Researcher: The target is a hemerythrin-like domain-containing protein from Cyclobacteriaceae. Its site is a helical surface edged by loops, and the binder is a 64-residue minibinder.

Target sequence: MGKPLKRHPAFVPVSRDHHFGLLLVWKIRQGQEKGIDPERLHNYVKYFFSTHLEPHFSLEEKVIFSFMAKNDLLRKEVEGQHKAIRKLFKKLDVLKEDELSAQLTELCLLVEAHIRFEERKLFQYLQVELQSKELEKMEEKVAAIHNPITEEWEDKFWIK

Starting binder: MFDELLKKVDEFLDKKNPSSEEYLDFVKFLKENAEDEFDFLSLIYIIIAGSNLDKEEFFKFINR

Modeller: All structures and binding changes here come from computational prediction, not measurement. The binder's third helix lays F38, S42, Y45 and I46 along the target's H19, F20, L22 and L23. Its first helix meets target W26, while E35, D36 and D39 pair with target R120. Each variant is compared with the reference, the best design so far.

Researcher: Is D36E with F38L a predicted improvement or a regression in binding?

Modeller: A regression. In the loop, E36 keeps the salt bridge to target R120 but leaves L5. L38 retains most of the phenylalanine's partners, except I115. Binder E35 and D39 lose their bridges to R120, and S42 its hydrogen bond to H19. Either swap could be responsible.

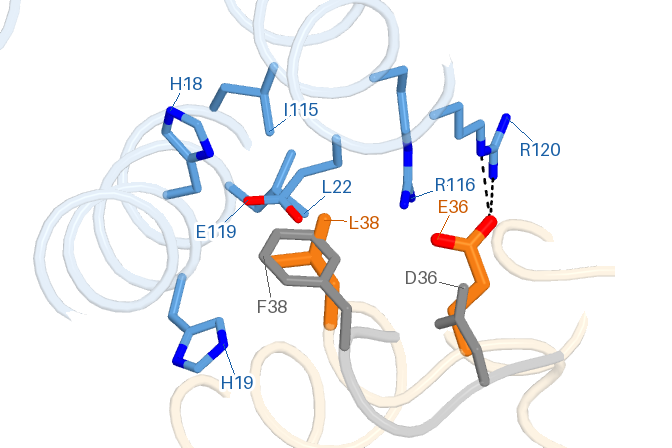
F38L and D36E near target H19, L22 and R120, with old side chains gray, new ones orange and target residues blue. Throughout, dashed lines are the polar contacts of just the one model drawn; the text goes by what most predictions agree on, which may be fewer bonds.

Researcher: Does D10F with E37M improve predicted binding?

Modeller: No, it is a large regression. In the first helix, D10 hydrogen-bonds to target W26 and Q30, whereas F10 only rests against W26, and binder L13 loses that tryptophan. E37 grazes target L5, and M37 has no lasting contact. I suspect position 10, though it isn't isolated.

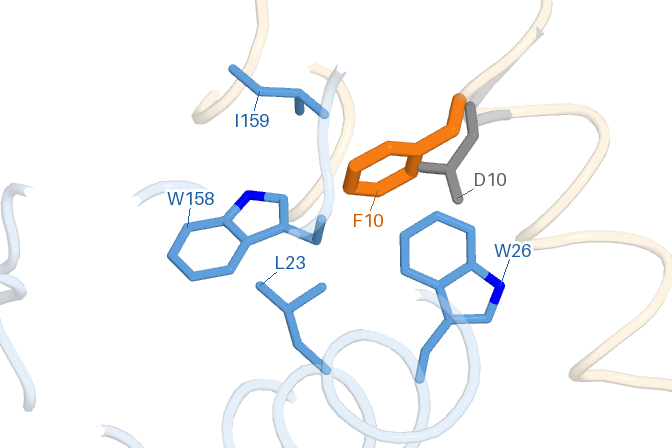
D10F with target L23 and W26, the old binder overlaid on the new pose.

Researcher: Tell me if E35D compromises predicted binding.

Modeller: No, it stays intact. The shorter loop residue keeps its backbone hydrogen bond to target K3 and gives up the R120 salt bridge. Binder D36 and D39 probably supply enough negative charge.

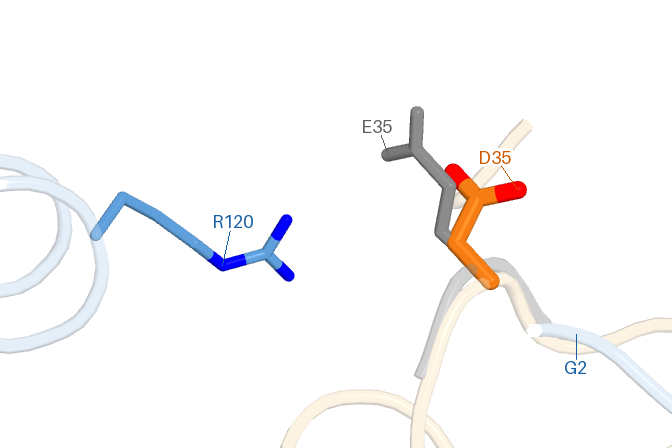
E35D with target G2 and R120.

Researcher: Is F38V better or worse in the model?

Modeller: Much worse. The ring lies among target H18, H19, L22, I115 and E119, while valine reaches only H19 and E119. Binder S42 also loses its hydrogen bond. A small branched side chain apparently cannot fill this pocket.

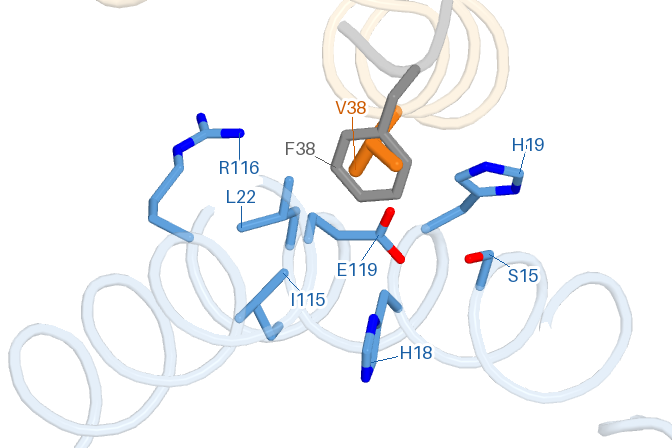
F38V among target H18, H19, L22, I115 and E119.

Researcher: Is Y45F expected to improve binding?

Modeller: No, it is neither better nor worse. Both rings sit against target H19 and F20, so the hydroxyl seems to add little.

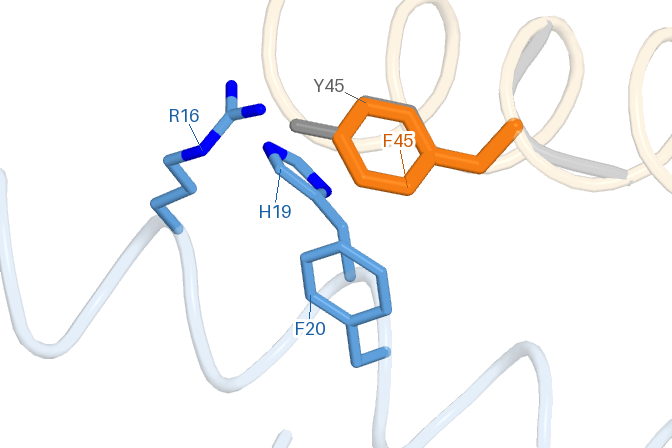
Y45F beside target H19 and F20.

Researcher: Does L6F with F38N harm modelled binding?

Modeller: Yes, severely. In the first helix, F6 keeps leucine's contact with target W26 and adds R29. N38 hydrogen-bonds to H19 but abandons H18, L22 and I115. That resembles the valine's loss of packing, although L6F may contribute.

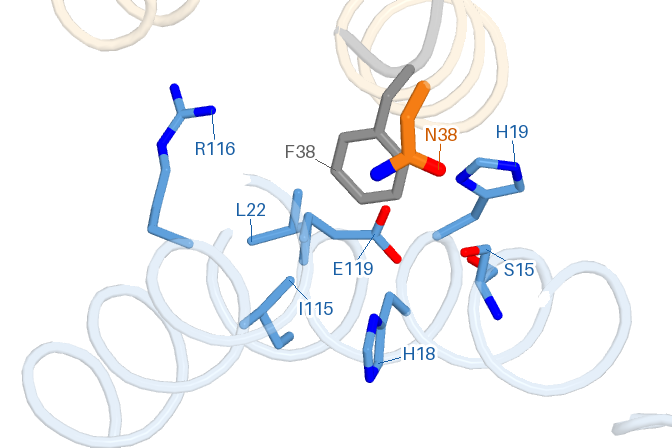
F38N among target H18, H19, L22 and I115.

Researcher: Is S51A a predicted gain or loss?

Modeller: A gain, and it becomes the reference. Neither residue holds a contact with the target, but binder L13 now meets target K160, and G50 makes a backbone hydrogen bond to it. Alanine favors helices and may steady the end of the third one. Those contacts also appear with F38V, so they alone don't explain the gain.

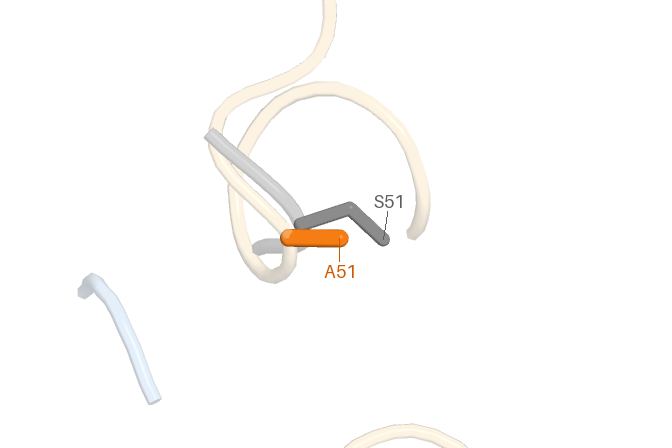
S51A, with no target residue near enough to draw.

Researcher: With A51 carried forward, does F38D improve predicted binding?

Modeller: No, it falls sharply. Aspartate hydrogen-bonds to target H19, but the ring's packing is gone and a negative charge sits near target E119. Repulsion probably compounds the cost of emptying the pocket.

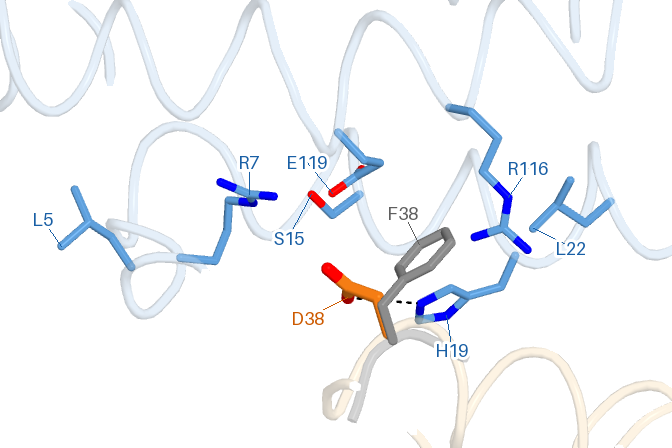
F38D near target H19, L22 and E119.

Researcher: Tell me if E37Q weakens binding in the model.

Modeller: No, binding holds. E37 only brushes target K3, P4 and L5, and glutamine makes no stable contact. This charge looks dispensable.

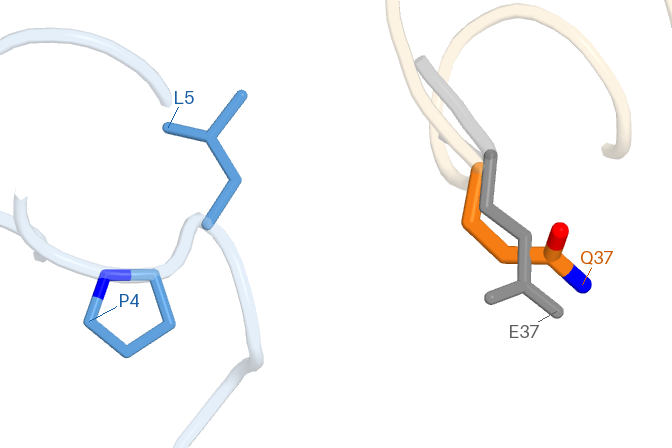
E37Q beside target P4 and L5.

Researcher: Is E32P with E35S a computed improvement or a regression?

Modeller: Neither; it performs on par. Position 32, in the second helix, stays clear of the target before and after. S35 trades the R120 salt bridge for a glancing touch on K3, again suggesting that bridge is optional.

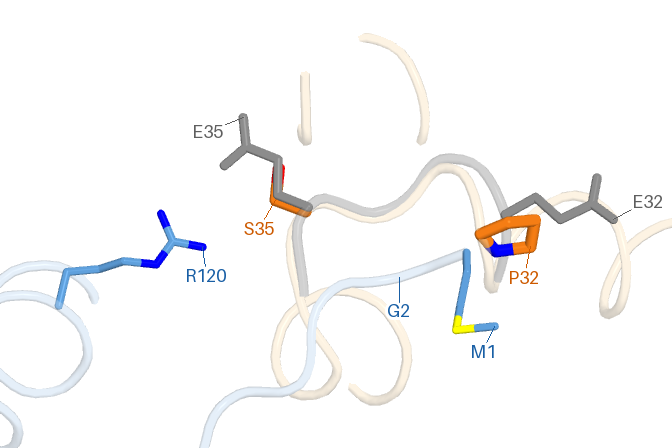
E35S and E32P with target M1, G2 and R120.

Researcher: Would D10W be expected to bind better?

Modeller: No, far worse. Tryptophan lies against target W26 and E33, but the hydrogen bond to W26 disappears, as does binder L13's contact with it. New backbone bonds to the target's first residues don't compensate. As with phenylalanine, a bulky ring seems to disturb how the first helix meets W26.

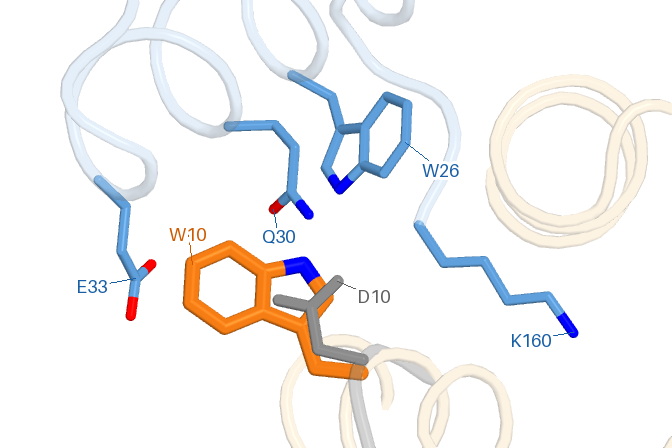
D10W near target W26, Q30 and E33.

Researcher: Does D3N with L13D compromise predicted binding?

Modeller: Yes, heavily. N3 removes a negative charge close to target E112, which ought to be harmless. D13 still touches K160 but loses the leucine's packing on W26. That hydrophobic loss is the likelier cause, though the swaps aren't separated.

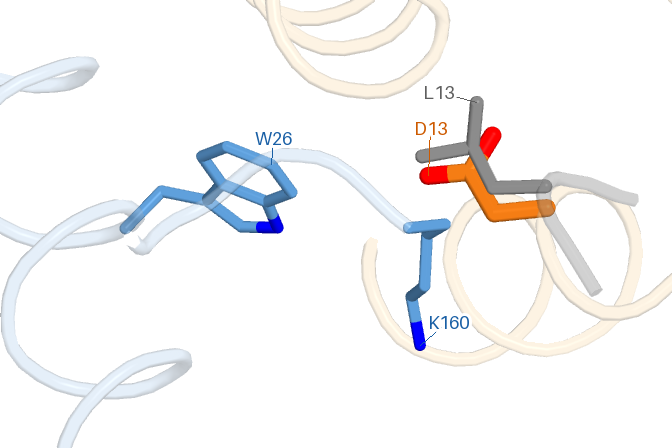
L13D with target W26 and K160.

Researcher: Is D36N a step up or down in the predictions?

Modeller: Neither. It loses the contact with target L5 and the bridge to R120, and binder E35's bridge goes too. D39 still pairs with the target's arginines, which may be enough.

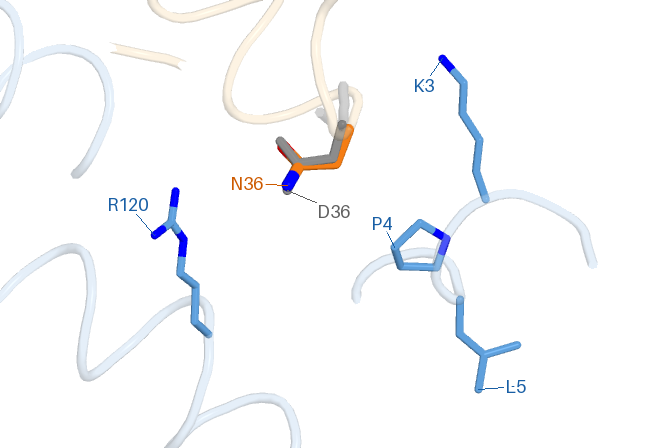
D36N near target L5 and R120.

Researcher: Does D10N with S42T improve modelled binding?

Modeller: Yes, and this is the new reference. N10 preserves aspartate's hydrogen bond to target W26, without the charge. T42 preserves serine's bond to H19 and adds packing on L22, plausibly through its extra methyl group, while binder F38 slips off I115. Neither swap can claim the gain alone.

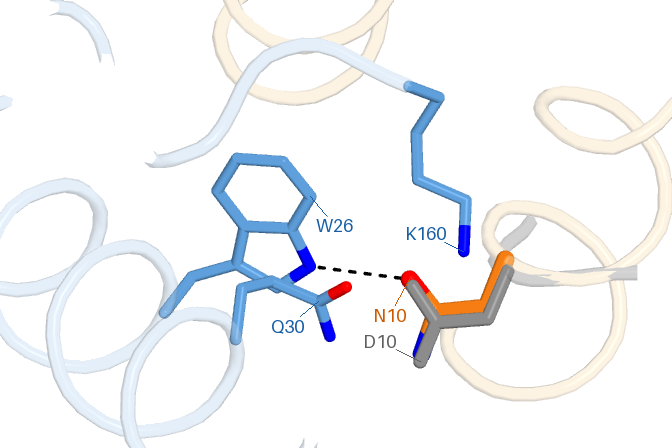
D10N near target W26, Q30 and K160.

Researcher: Keeping N10, T42 and A51, tell me if E35Y with L41Y hurts predicted binding.

Modeller: No, it is about unchanged. Y35 leans on target R120 in place of a salt bridge, and binder D36's bridge is lost too. Y41 contacts H19 as leucine does, and F38 regains I115. Both positions seem to have room for a ring.

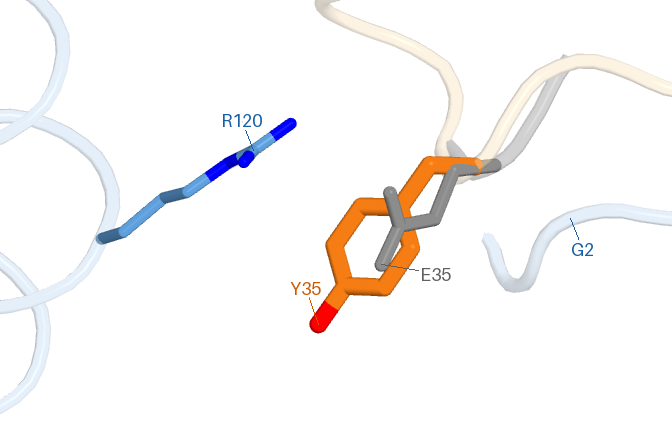
E35Y with target G2 and R120.

Researcher: On this reference, is Y45F a predicted improvement or a regression?

Modeller: Neither, as before. Phenylalanine keeps the contacts with target H19 and F20, so the ring appears sufficient here too.

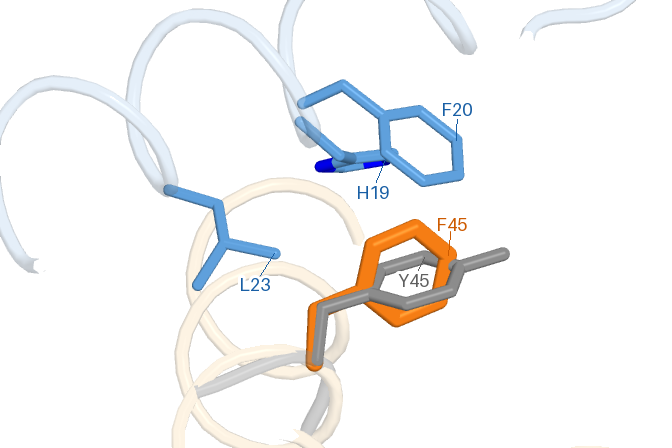
Y45F with target H19, F20 and L23.

Researcher: Does L41Y with I46N raise expected binding?

Modeller: No, it lowers it greatly. Y41 still meets target H19. I46 spans L23 and W26, whereas N46 keeps only W26, and a new hydrogen bond from binder N52 to K156 doesn't make up for it. L41Y is tolerated alongside E35Y, so a polar amide on this hydrophobic patch is the probable cause.

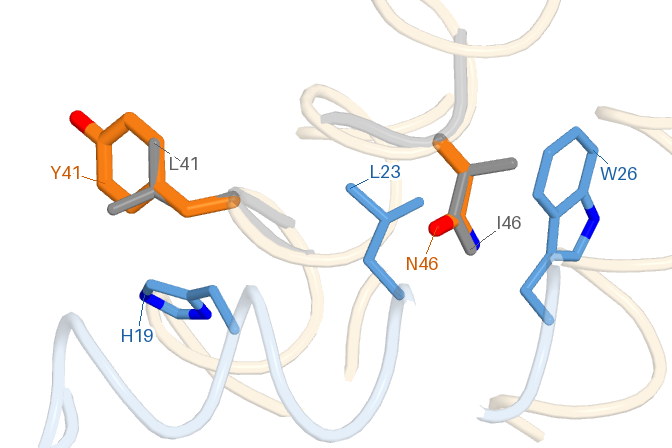
I46N and L41Y with target H19, L23 and W26.

Researcher: Which design comes out best overall?

Modeller: The one carrying D10N, S42T and S51A. It is predicted to bind better than the start, with a confidently modelled interface.

Final binder: MFDELLKKVNEFLDKKNPSSEEYLDFVKFLKENAEDEFDFLTLIYIIIAGANLDKEEFFKFINR

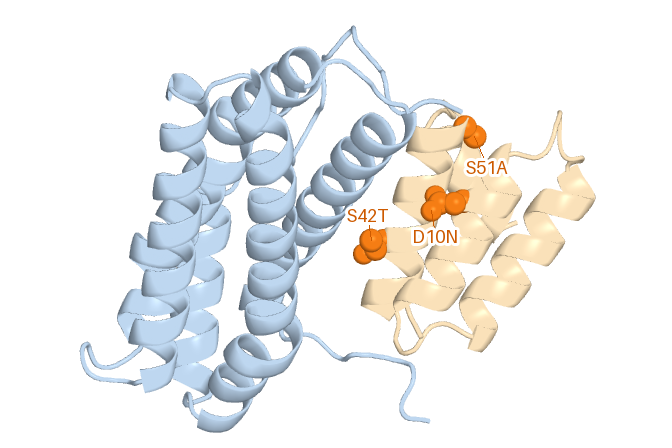
The final complex, target pale blue and binder pale orange, with side chains that differ from the start as orange spheres.

Researcher: What does this target want from a binder?

Modeller: The predictions favor a hydrophobic core with small hydrogen-bonding residues beside it. Keep the large ring of binder F38 among target H18, H19, L22 and E119, with I46 on L23 and W26, L13 on W26, and tyrosine or phenylalanine at 45 against H19 and F20. They favor N10 bonding to W26 together with T42 bonding to H19, and alanine at 51.

Binder positions 35 to 37 are forgiving, though D39, which pairs with target R116 and R120, is never swapped. Avoid smaller or polar residues at 38, bulky rings at 10, and probably polar residues at 13 and 46. In these models, a new hydrogen bond doesn't repay the loss of core packing.